Design review of an antibody Fv against an ASCH domain-containing protein

The starting design was an antibody Fv that sat mainly by its VH loops on an acidic patch of an ASCH domain-containing protein from unclassified Candidatus Gracilibacteria. All structures were computed, so every effect on binding is a prediction rather than a measurement.

Target sequence: MRTYLLNVQEPYKTFILNGEKTFEGRLNKGKFAEMKVGDFLKLENTREKFEIISKNIFANFSKMMENLGFEKVIPDAESIDDAVNNVYYKFYSPEDEKKFGVVAIEIKKI

Starting design: VH: QVQLQESGPGLVKPSETLSLTCTVSGGSINFKYVLWTWIRQSPGKGLEWIGHITYSGKTAYNPSLKSRLTISIDTSKTQFSLKLSSVTAADTAIYYCVRIRLYRGYDIWGQGTMVTVSS VL: DIQMTQSPSSLSASVGDRVTITCQASQDISKYRNWYQQKPGKAPKLLIYDINKLQTGVPSRFSGSGSGTDFTFTISSLQPEDIATYFCQHFDPDGAAFGGGTKVEIK

Folding the sequences together gives this model.
């Protein structure tokens, strides 16, 4: 079992800490491709620890949110299109999304 | 798209209650990451936050107005409202209703309605 | 109760000049600091949110910065269409406040 340290931007860090955001979505590469169910997450500058309880891979962010419910991923989004265009595409290019796909990590506070 | 429209009397007598309604169209009033807000602007003054209300009815009020102020929300009518009692000439202003989106830069403003307090 | 002190109250500059407006909060709230533009007869328009984030469709000549109680709004190269009054704002679920405004004119 491994513990990963994540840097998550506000307000999504607060949403994770208060339990409104239960899925973390990222490109399926690097440490996010390596994470396994049963591993742990710790957020930078916090004391809380989370267990990874599911991991799912999708072709893109839109499909991820269709399957999971966008409210559990981006709680302040009004729609899937809002979350993709105004949140995810500010951090990731559509080209990288196509190249790597996306991974959704379900987390539970310990 | 979401639109906001203020309605109410344009003229209110001193000591009476100013009452305004904001009608929200083209979207839900139940979205929890917004503040349903009243802001006013008087001639020669800047913008003044009056107060706001959430979909669940939680309020925050400008301390200078709090004793005279009630903001309410009616989710079934997709409306929120302002009542300001015991008005004076100092309450003469353009009143705006505003949807302020928490965490995102995404305000939606009504057109504004002029309210004059005069005998 | 958060007070916002904005300066200057007015300024006059030439097209192409760099313009800087400052705002000071009475308490250290490092988030939820916005900048609005208001043209005569119009409702205010959000330009910068959360200190330094540019609203969609706003030209890149507009920027914001700051931390703690002090934050600034900059127009890197003033254009004729930038004649307006600019307001800083703090807001959160517990309250909001605006600065007194800065009227920007062309020389």
């Amino acid at each position: 079992m491994r513990t990963y340290l994540l840097n998550v931007q506000e307000p999504y860090k607060t949403f994770i800490l208060n339990g409104e955001k239960t899925f973390e979505g990222r490109l399926n590469k690097g440490k996010f491709a390596e994470m396994k169910v049963g591993d742990f997450l710790k957020l930078e500058n916090t004391r809380e620890k989370f267990e990874i309880i599911s991991k799912n891979i999708f072709a893109n962010f839109s499909k991820m949110m269709e399957n999971l419910g966008f409210e559990k991923v981006i709680p302040d989004a009004e729609s899937i299109d809002d979350a993709v265009n105004n949140v995810y595409y500010k951090f990731y290019s559509p080209e990288d999304e196509k190249k790597f796909g996306v991974v959704a990590i379900e987390i539970k506070k310990i | 798209q979401v639109q906001l429209q203020e309605s109410g009397p344009g003229l209110v007598k001193p000591s009476e209650t100013l009452s305004l309604t904001c009608t929200v169209s083209g979207g839900s009033i139940n979205f929890k990451y917004v503040l349903w807000t009243w802001i006013r602007q008087s001639p020669g003054k800047g913008l003044e936050w009056i107060g706001h209300i959430t979909y669940s009815g939680k309020t925050a009020y400008n301390p200078s107005l709090k004793s005279r102020l009630t903001i309410s929300i009616d989710t079934s009518k997709t409306q929120f409202s302002l009542k300001l009692s015991s008005v004076t000439a100092a309450d003469t202003a353009i009143y705006y209703c505003v949807r302020i989106r928490l965490y995102r830069g995404y305000d939606i403003w009504g057109q504004g309605t002029m309210v004059t307090v005069s005998s | 109760d958060i007070q916002m002190t904005q300066s200057p109250s007015s300024l006059s500059a030439s097209v192409g000049d760099r313009v800087t407006i400052t705002c000071q909060a009475s308490q250290d709230i490092s988030k939820y600091r916005n900048w609005y533009q208001q043209k005569p007869g119009k409702a205010p328009k959000l330009l910068i949110y959360d200190i330094n984030k540019l609203q969609t469709g706003v030209p890149s000549r507009f920027s914001g910065s700051g931390s703690g109680t002090d934050f600034t709004f900059t127009i890197s190269s003033l254009q004729p269409e930038d004649i307006a009054t600019y307001f800083c704002q703090h807001f959160d679920p517990d309250g909001a406040a605006f600065g007194g405004g800065t009227k920007v004119e062309i020389k």

Numbering is sequential along each chain, and binder residues carry a VH or VL label. In CDR-H1, VH Phe31 lay against target Asp76, Ala77 and Glu78, and VH Lys32 formed a salt bridge with target Glu20. VH Tyr33 hydrogen bonded to that same glutamate while resting on target Phe15, Pro75 and Asp76.

In CDR-H3, VH Arg99 paired with target Glu78, VH Arg101 with Glu78 and Asp82, and VH Arg104 with Asp76 and Asp82. VH Arg101 also hydrogen bonded to the target's Asp76 backbone, and VH Tyr103 covered target Pro11 and Phe15. Framework residue VL Tyr49 hydrogen bonded to target Lys90.

Step 1 combined VH K32Y and VH L102R and ranked far worse than the start. VH Lys32 had balanced the charge of target Glu20, while VH Leu102 only grazed target Asp76. The variant could not be placed reliably. Tyrosine cannot form the salt bridge, which may explain the loss, though the new arginine could also have interfered.

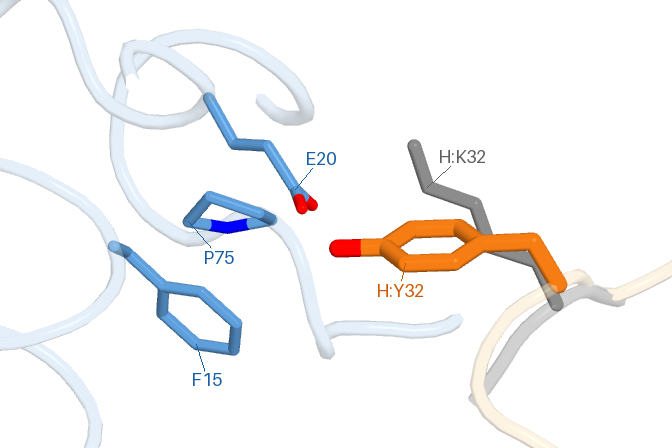
VH K32Y laid onto the earlier pose, with the old side chain gray, the new one orange, and target Phe15, Glu20 and Pro75 blue. Here and below, any dashes link polar atoms that lie close in one sampled model; the text goes by what most predictions agree on, which may be fewer bonds.

Step 2, VH Y33L with VH Y103A, brought a large predicted loss. Both tyrosines had leaned on target Phe15 and a nearby proline, and no dependable pose emerged without them. The smaller replacements probably covered this nonpolar patch poorly, and leucine has no hydroxyl for target Glu20.

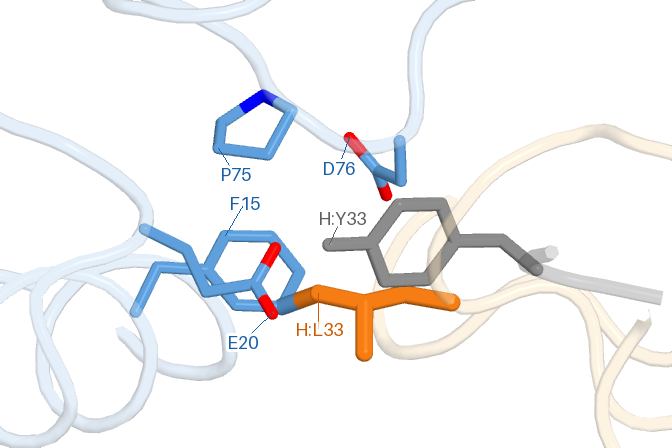
VH Y33L beside target Phe15, Glu20, Pro75 and Asp76.

In step 3, VH Y33N and VL K31R together ranked far worse. The binding position became uncertain. VL Lys31 had only brushed target Glu10, so the likelier cause was trading the broad ring of VH Tyr33 for a short polar amide, although the changes were not separated.

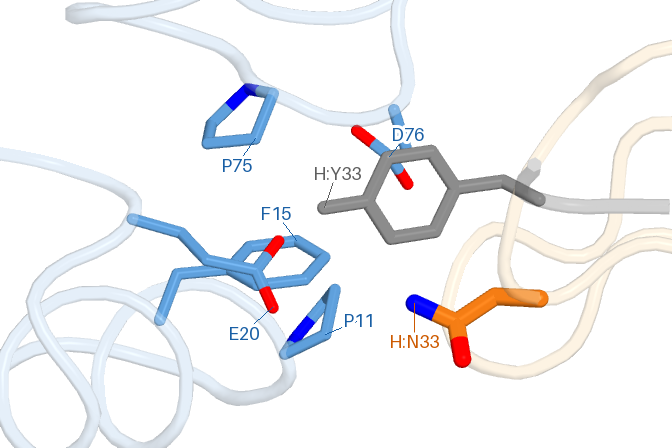
VH Y33N with target Pro11, Phe15, Glu20, Pro75 and Asp76.

Step 4 introduced VH N30S and VH I100L, a predicted gain that became the working design. Neither position, in CDR-H1 and CDR-H3 respectively, held a steady target contact before or after. Elsewhere, hydrogen bonds appeared from the VL Leu54 backbone to target Lys90 and from VL Thr56 to target Asn86, while VH Asp107 came near the like-charged target Glu78. A subtle reseating of the Fv may have helped enough to outweigh that repulsion.

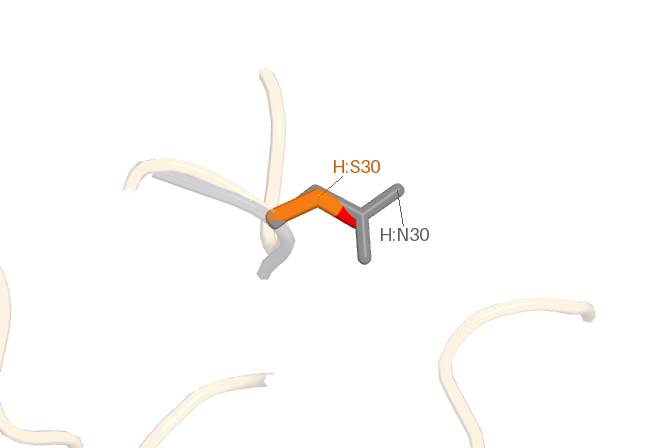
VH N30S, with no target residue near enough to draw.

Step 5 paired VH Y33F with VH R104Y, and the predicted loss was large. No reliable pose was found. Phenylalanine kept the ring but lacked the hydroxyl that had bonded to target Glu20, and tyrosine lacked the charge that had linked VH Arg104 to target Asp82. Either could have mattered.

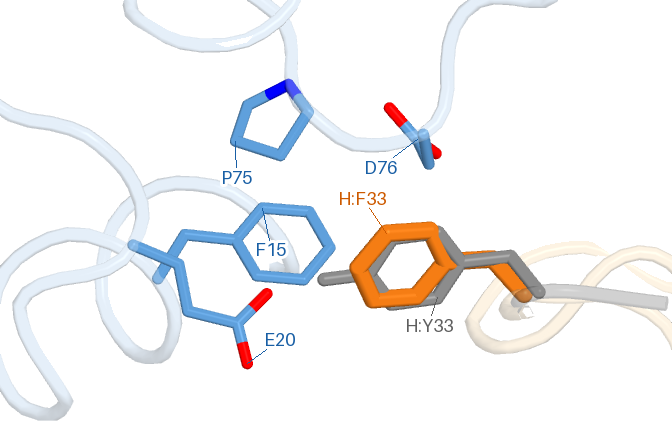
VH Y33F near target Phe15, Glu20, Pro75 and Asp76.

With VH S56T and VL P93E, step 6 ranked better, and both changes were carried forward. These positions in CDR-H2 and CDR-L3 made no lasting contact with the target in either form, so the contacts did not explain the gain.

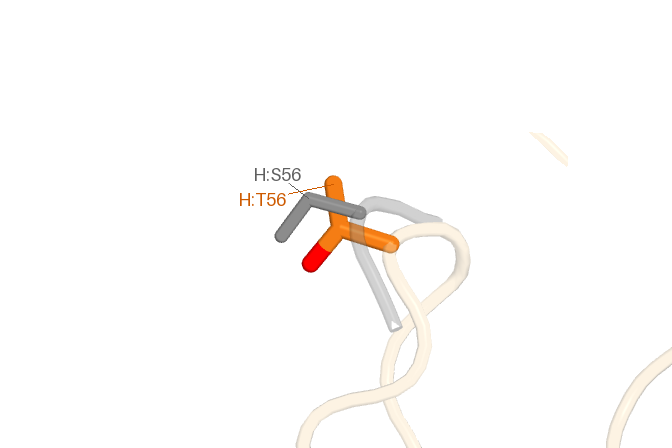
VH S56T, with no target residue within drawing range.

Step 7 made VH R101Y and VH R104K and ranked far worse than the working design. VH Arg101 had tied together target Glu78, Asp82 and the Asp76 backbone, with VH Arg104 also reaching Asp82. The variant had no convincing placement. Removing one charge and shortening the reach of the other plausibly spoiled the match to this acidic cluster.

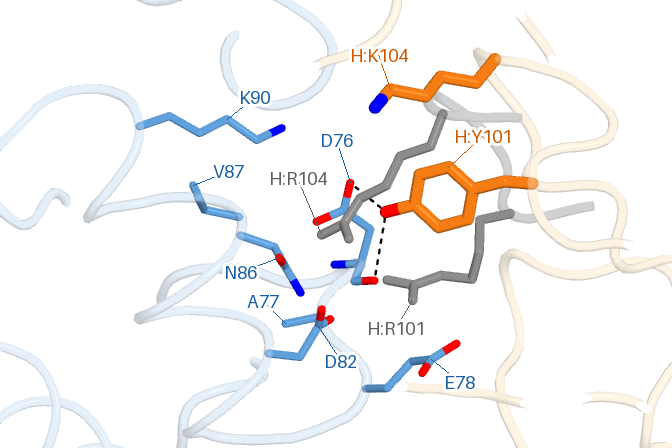
VH R101Y and VH R104K among target residues including Asp76, Glu78 and Asp82.

Step 8, VH Y33Q plus VH Y103R, produced a large predicted loss. VH Tyr103 had been lying on target Pro11, Phe15 and Asp76, sharing that surface with VH Tyr33. The new pose was unresolved, but flexible polar side chains were probably poor substitutes for the flat rings.

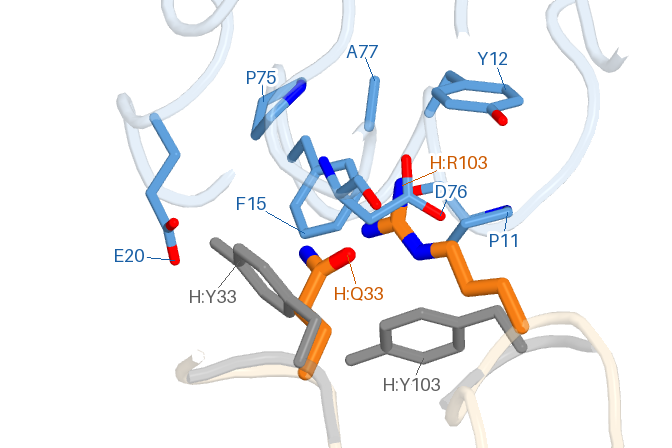
VH Y33Q and VH Y103R laid onto the earlier pose, near target Pro11, Phe15, Glu20, Pro75 and Asp76.

In step 9, VH R101K with VL K31S ranked worse. VH Lys101 preserved the salt bridges to target Glu78 and Asp82 and the bond to the Asp76 backbone, and VL position 31 had no steady contact either way. However, VH Tyr103 came off target Asp76, and VH Arg104 lost its bridge to target Asp82. Arginine's broader charged group may have supported the neighboring contacts better than lysine's amine.

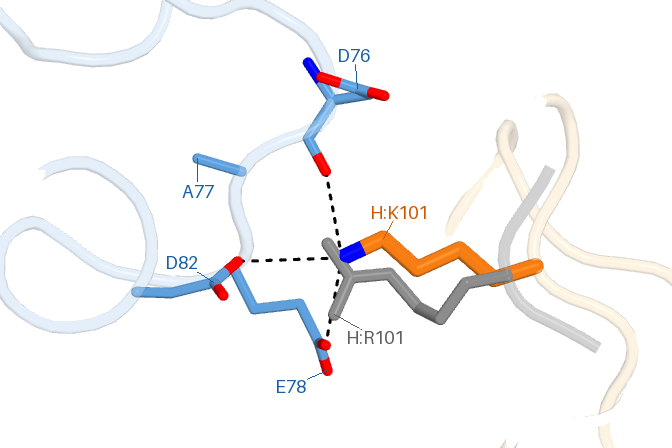
VH R101K facing target Asp76, Ala77, Glu78 and Asp82.

Step 10 joined VH R101K to VH R104Y, for a predicted loss. The lysine again kept the polar contacts, and it also pressed against target Asp76. VH Tyr104 exchanged the bridge to target Asp82 for packing against Pro11 and a hydrogen bond to Tyr12. That was apparently too little compensation, as VH Lys32 also parted from target Glu20, VH Phe31 from Ala77, and VH Tyr103 from Asp76.

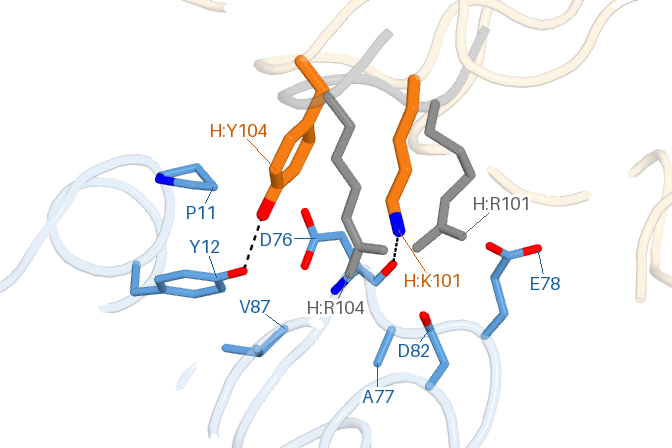
VH R101K and VH R104Y with target Pro11, Tyr12, Asp76, Glu78 and Asp82.

Step 11 tried VH Y33H alongside VH R101K and ranked worse. Histidine retained the hydrogen bond to target Glu20 and the packing against Phe15 and Asp76, but not Pro75. The lysine behaved as in step 10. VH Phe31 slipped off target Ala77 and Glu78, VH Tyr103 left Asp76, and VH Arg104 approached the positive target Lys90. A smaller hydrogen-bonding ring seemed a partial substitute for tyrosine, though its share of the loss was unknown.

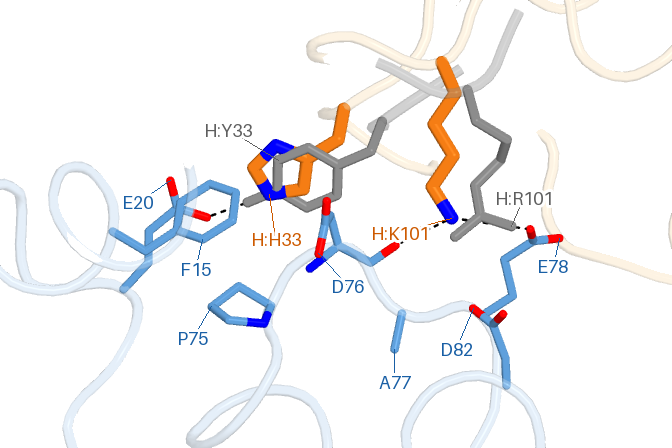
VH Y33H and VH R101K near target Phe15, Glu20, Pro75, Asp76, Glu78 and Asp82.

Step 12, VH V34A with VH Y106A, gave a predicted gain and became the working design. Neither position engaged the target steadily, before or after. VH Arg104 regained its bridge to target Asp76 and VL Tyr49 its bond to target Lys90, while VH Tyr103 lost contact with Asp76. Less bulk in the loops may have let their contacting residues settle more favorably.

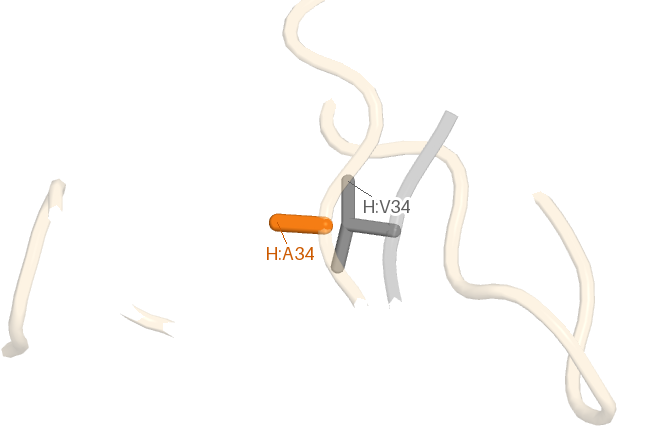
VH V34A, with no target residue close enough to show.

In step 13, VH R104V and VL T56D ranked far worse. No trustworthy pose remained. Valine could not replace the salt bridges to target Asp76 and Asp82, and aspartate added negative charge near an acidic surface, where VL Thr56 had bonded to target Asn86. Both may have contributed.

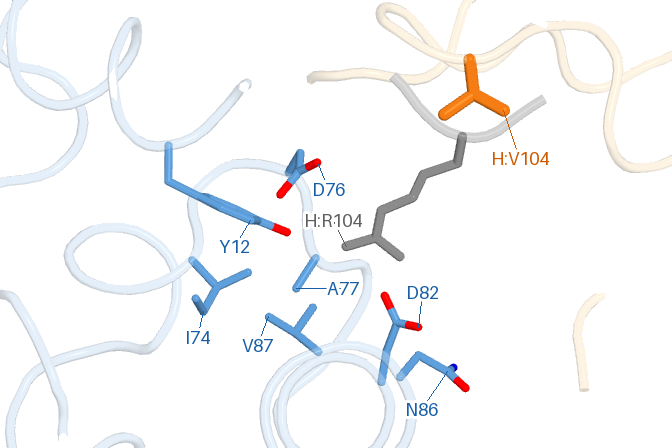
VH R104V among target residues including Tyr12, Asp76, Asp82 and Asn86.

Step 14 combined VH Y33I and VH R99M, at a large predicted loss. The variant's placement was unclear. Isoleucine offered neither a ring for target Phe15 nor a donor for Glu20, and neutral methionine could not form the bridge to target Glu78, so both loops probably lost support.

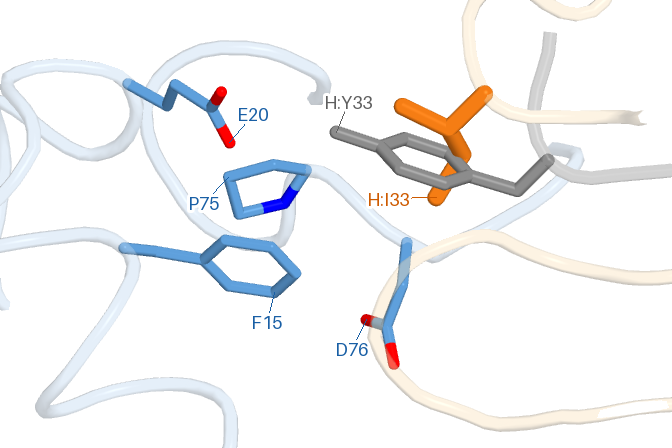
VH Y33I next to target Phe15, Glu20, Pro75 and Asp76.

Step 15 repeated VH R101K and VH R104Y on the newer working design, where they ranked far worse. VH Lys101 kept only the bridge to target Glu78. VH Tyr104 lay against target Pro11 and Asp76 and hydrogen bonded to the latter, leaving neither position paired with Asp82. VH Phe31 lost target Ala77, and VL Leu54 and VL Thr56 lost their hydrogen bonds. The contrast with step 10 suggested that the cost of these changes depended on the surrounding loops.

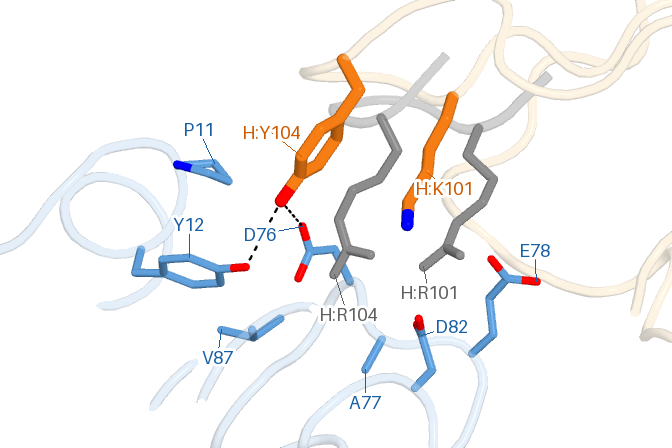
VH R104Y and VH R101K beside target Pro11, Tyr12, Asp76, Glu78 and Asp82.

The best design was that of step 12, carrying VH N30S, V34A, S56T, I100L and Y106A, together with VL P93E. It ranked far better than the start, and its interface was predicted with moderate confidence.

Final design: VH: QVQLQESGPGLVKPSETLSLTCTVSGGSISFKYALWTWIRQSPGKGLEWIGHITYTGKTAYNPSLKSRLTISIDTSKTQFSLKLSSVTAADTAIYYCVRLRLYRGADIWGQGTMVTVSS VL: DIQMTQSPSSLSASVGDRVTITCQASQDISKYRNWYQQKPGKAPKLLIYDINKLQTGVPSRFSGSGSGTDFTFTISSLQPEDIATYFCQHFDEDGAAFGGGTKVEIK

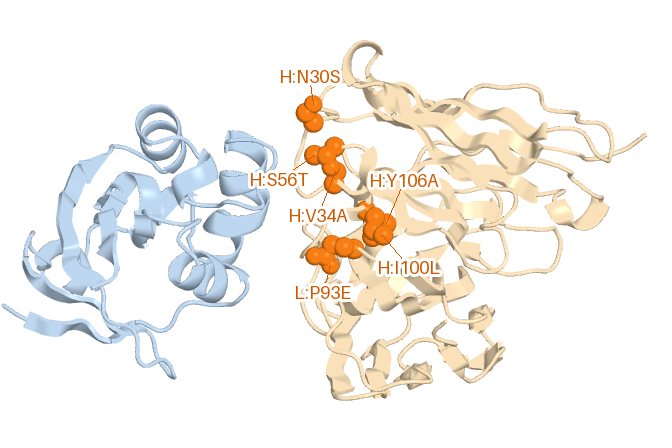
The final complex, with the target pale blue, the binder pale orange, and side chains that differ from the start as orange spheres.

The predictions favored positive side chains facing the target's acids: arginines at VH 99, 101 and 104 for Asp76, Glu78 and Asp82, and lysine at VH 32 for Glu20. They also favored aromatic cover, with VH Phe31 on the target's acidic loop and VH Tyr33 and Tyr103 around target Phe15, the former donating a hydrogen bond to Glu20. VL Tyr49, the VL Leu54 backbone and VL Thr56 added hydrogen bonds to target Lys90 and Asn86. Because changes came in pairs, these individual preferences remain inferences. On that evidence, the things to avoid were replacing the contacting tyrosines and shortening or neutralizing the positive side chains. Every predicted gain came from keeping that core and changing loop positions with no steady target contact.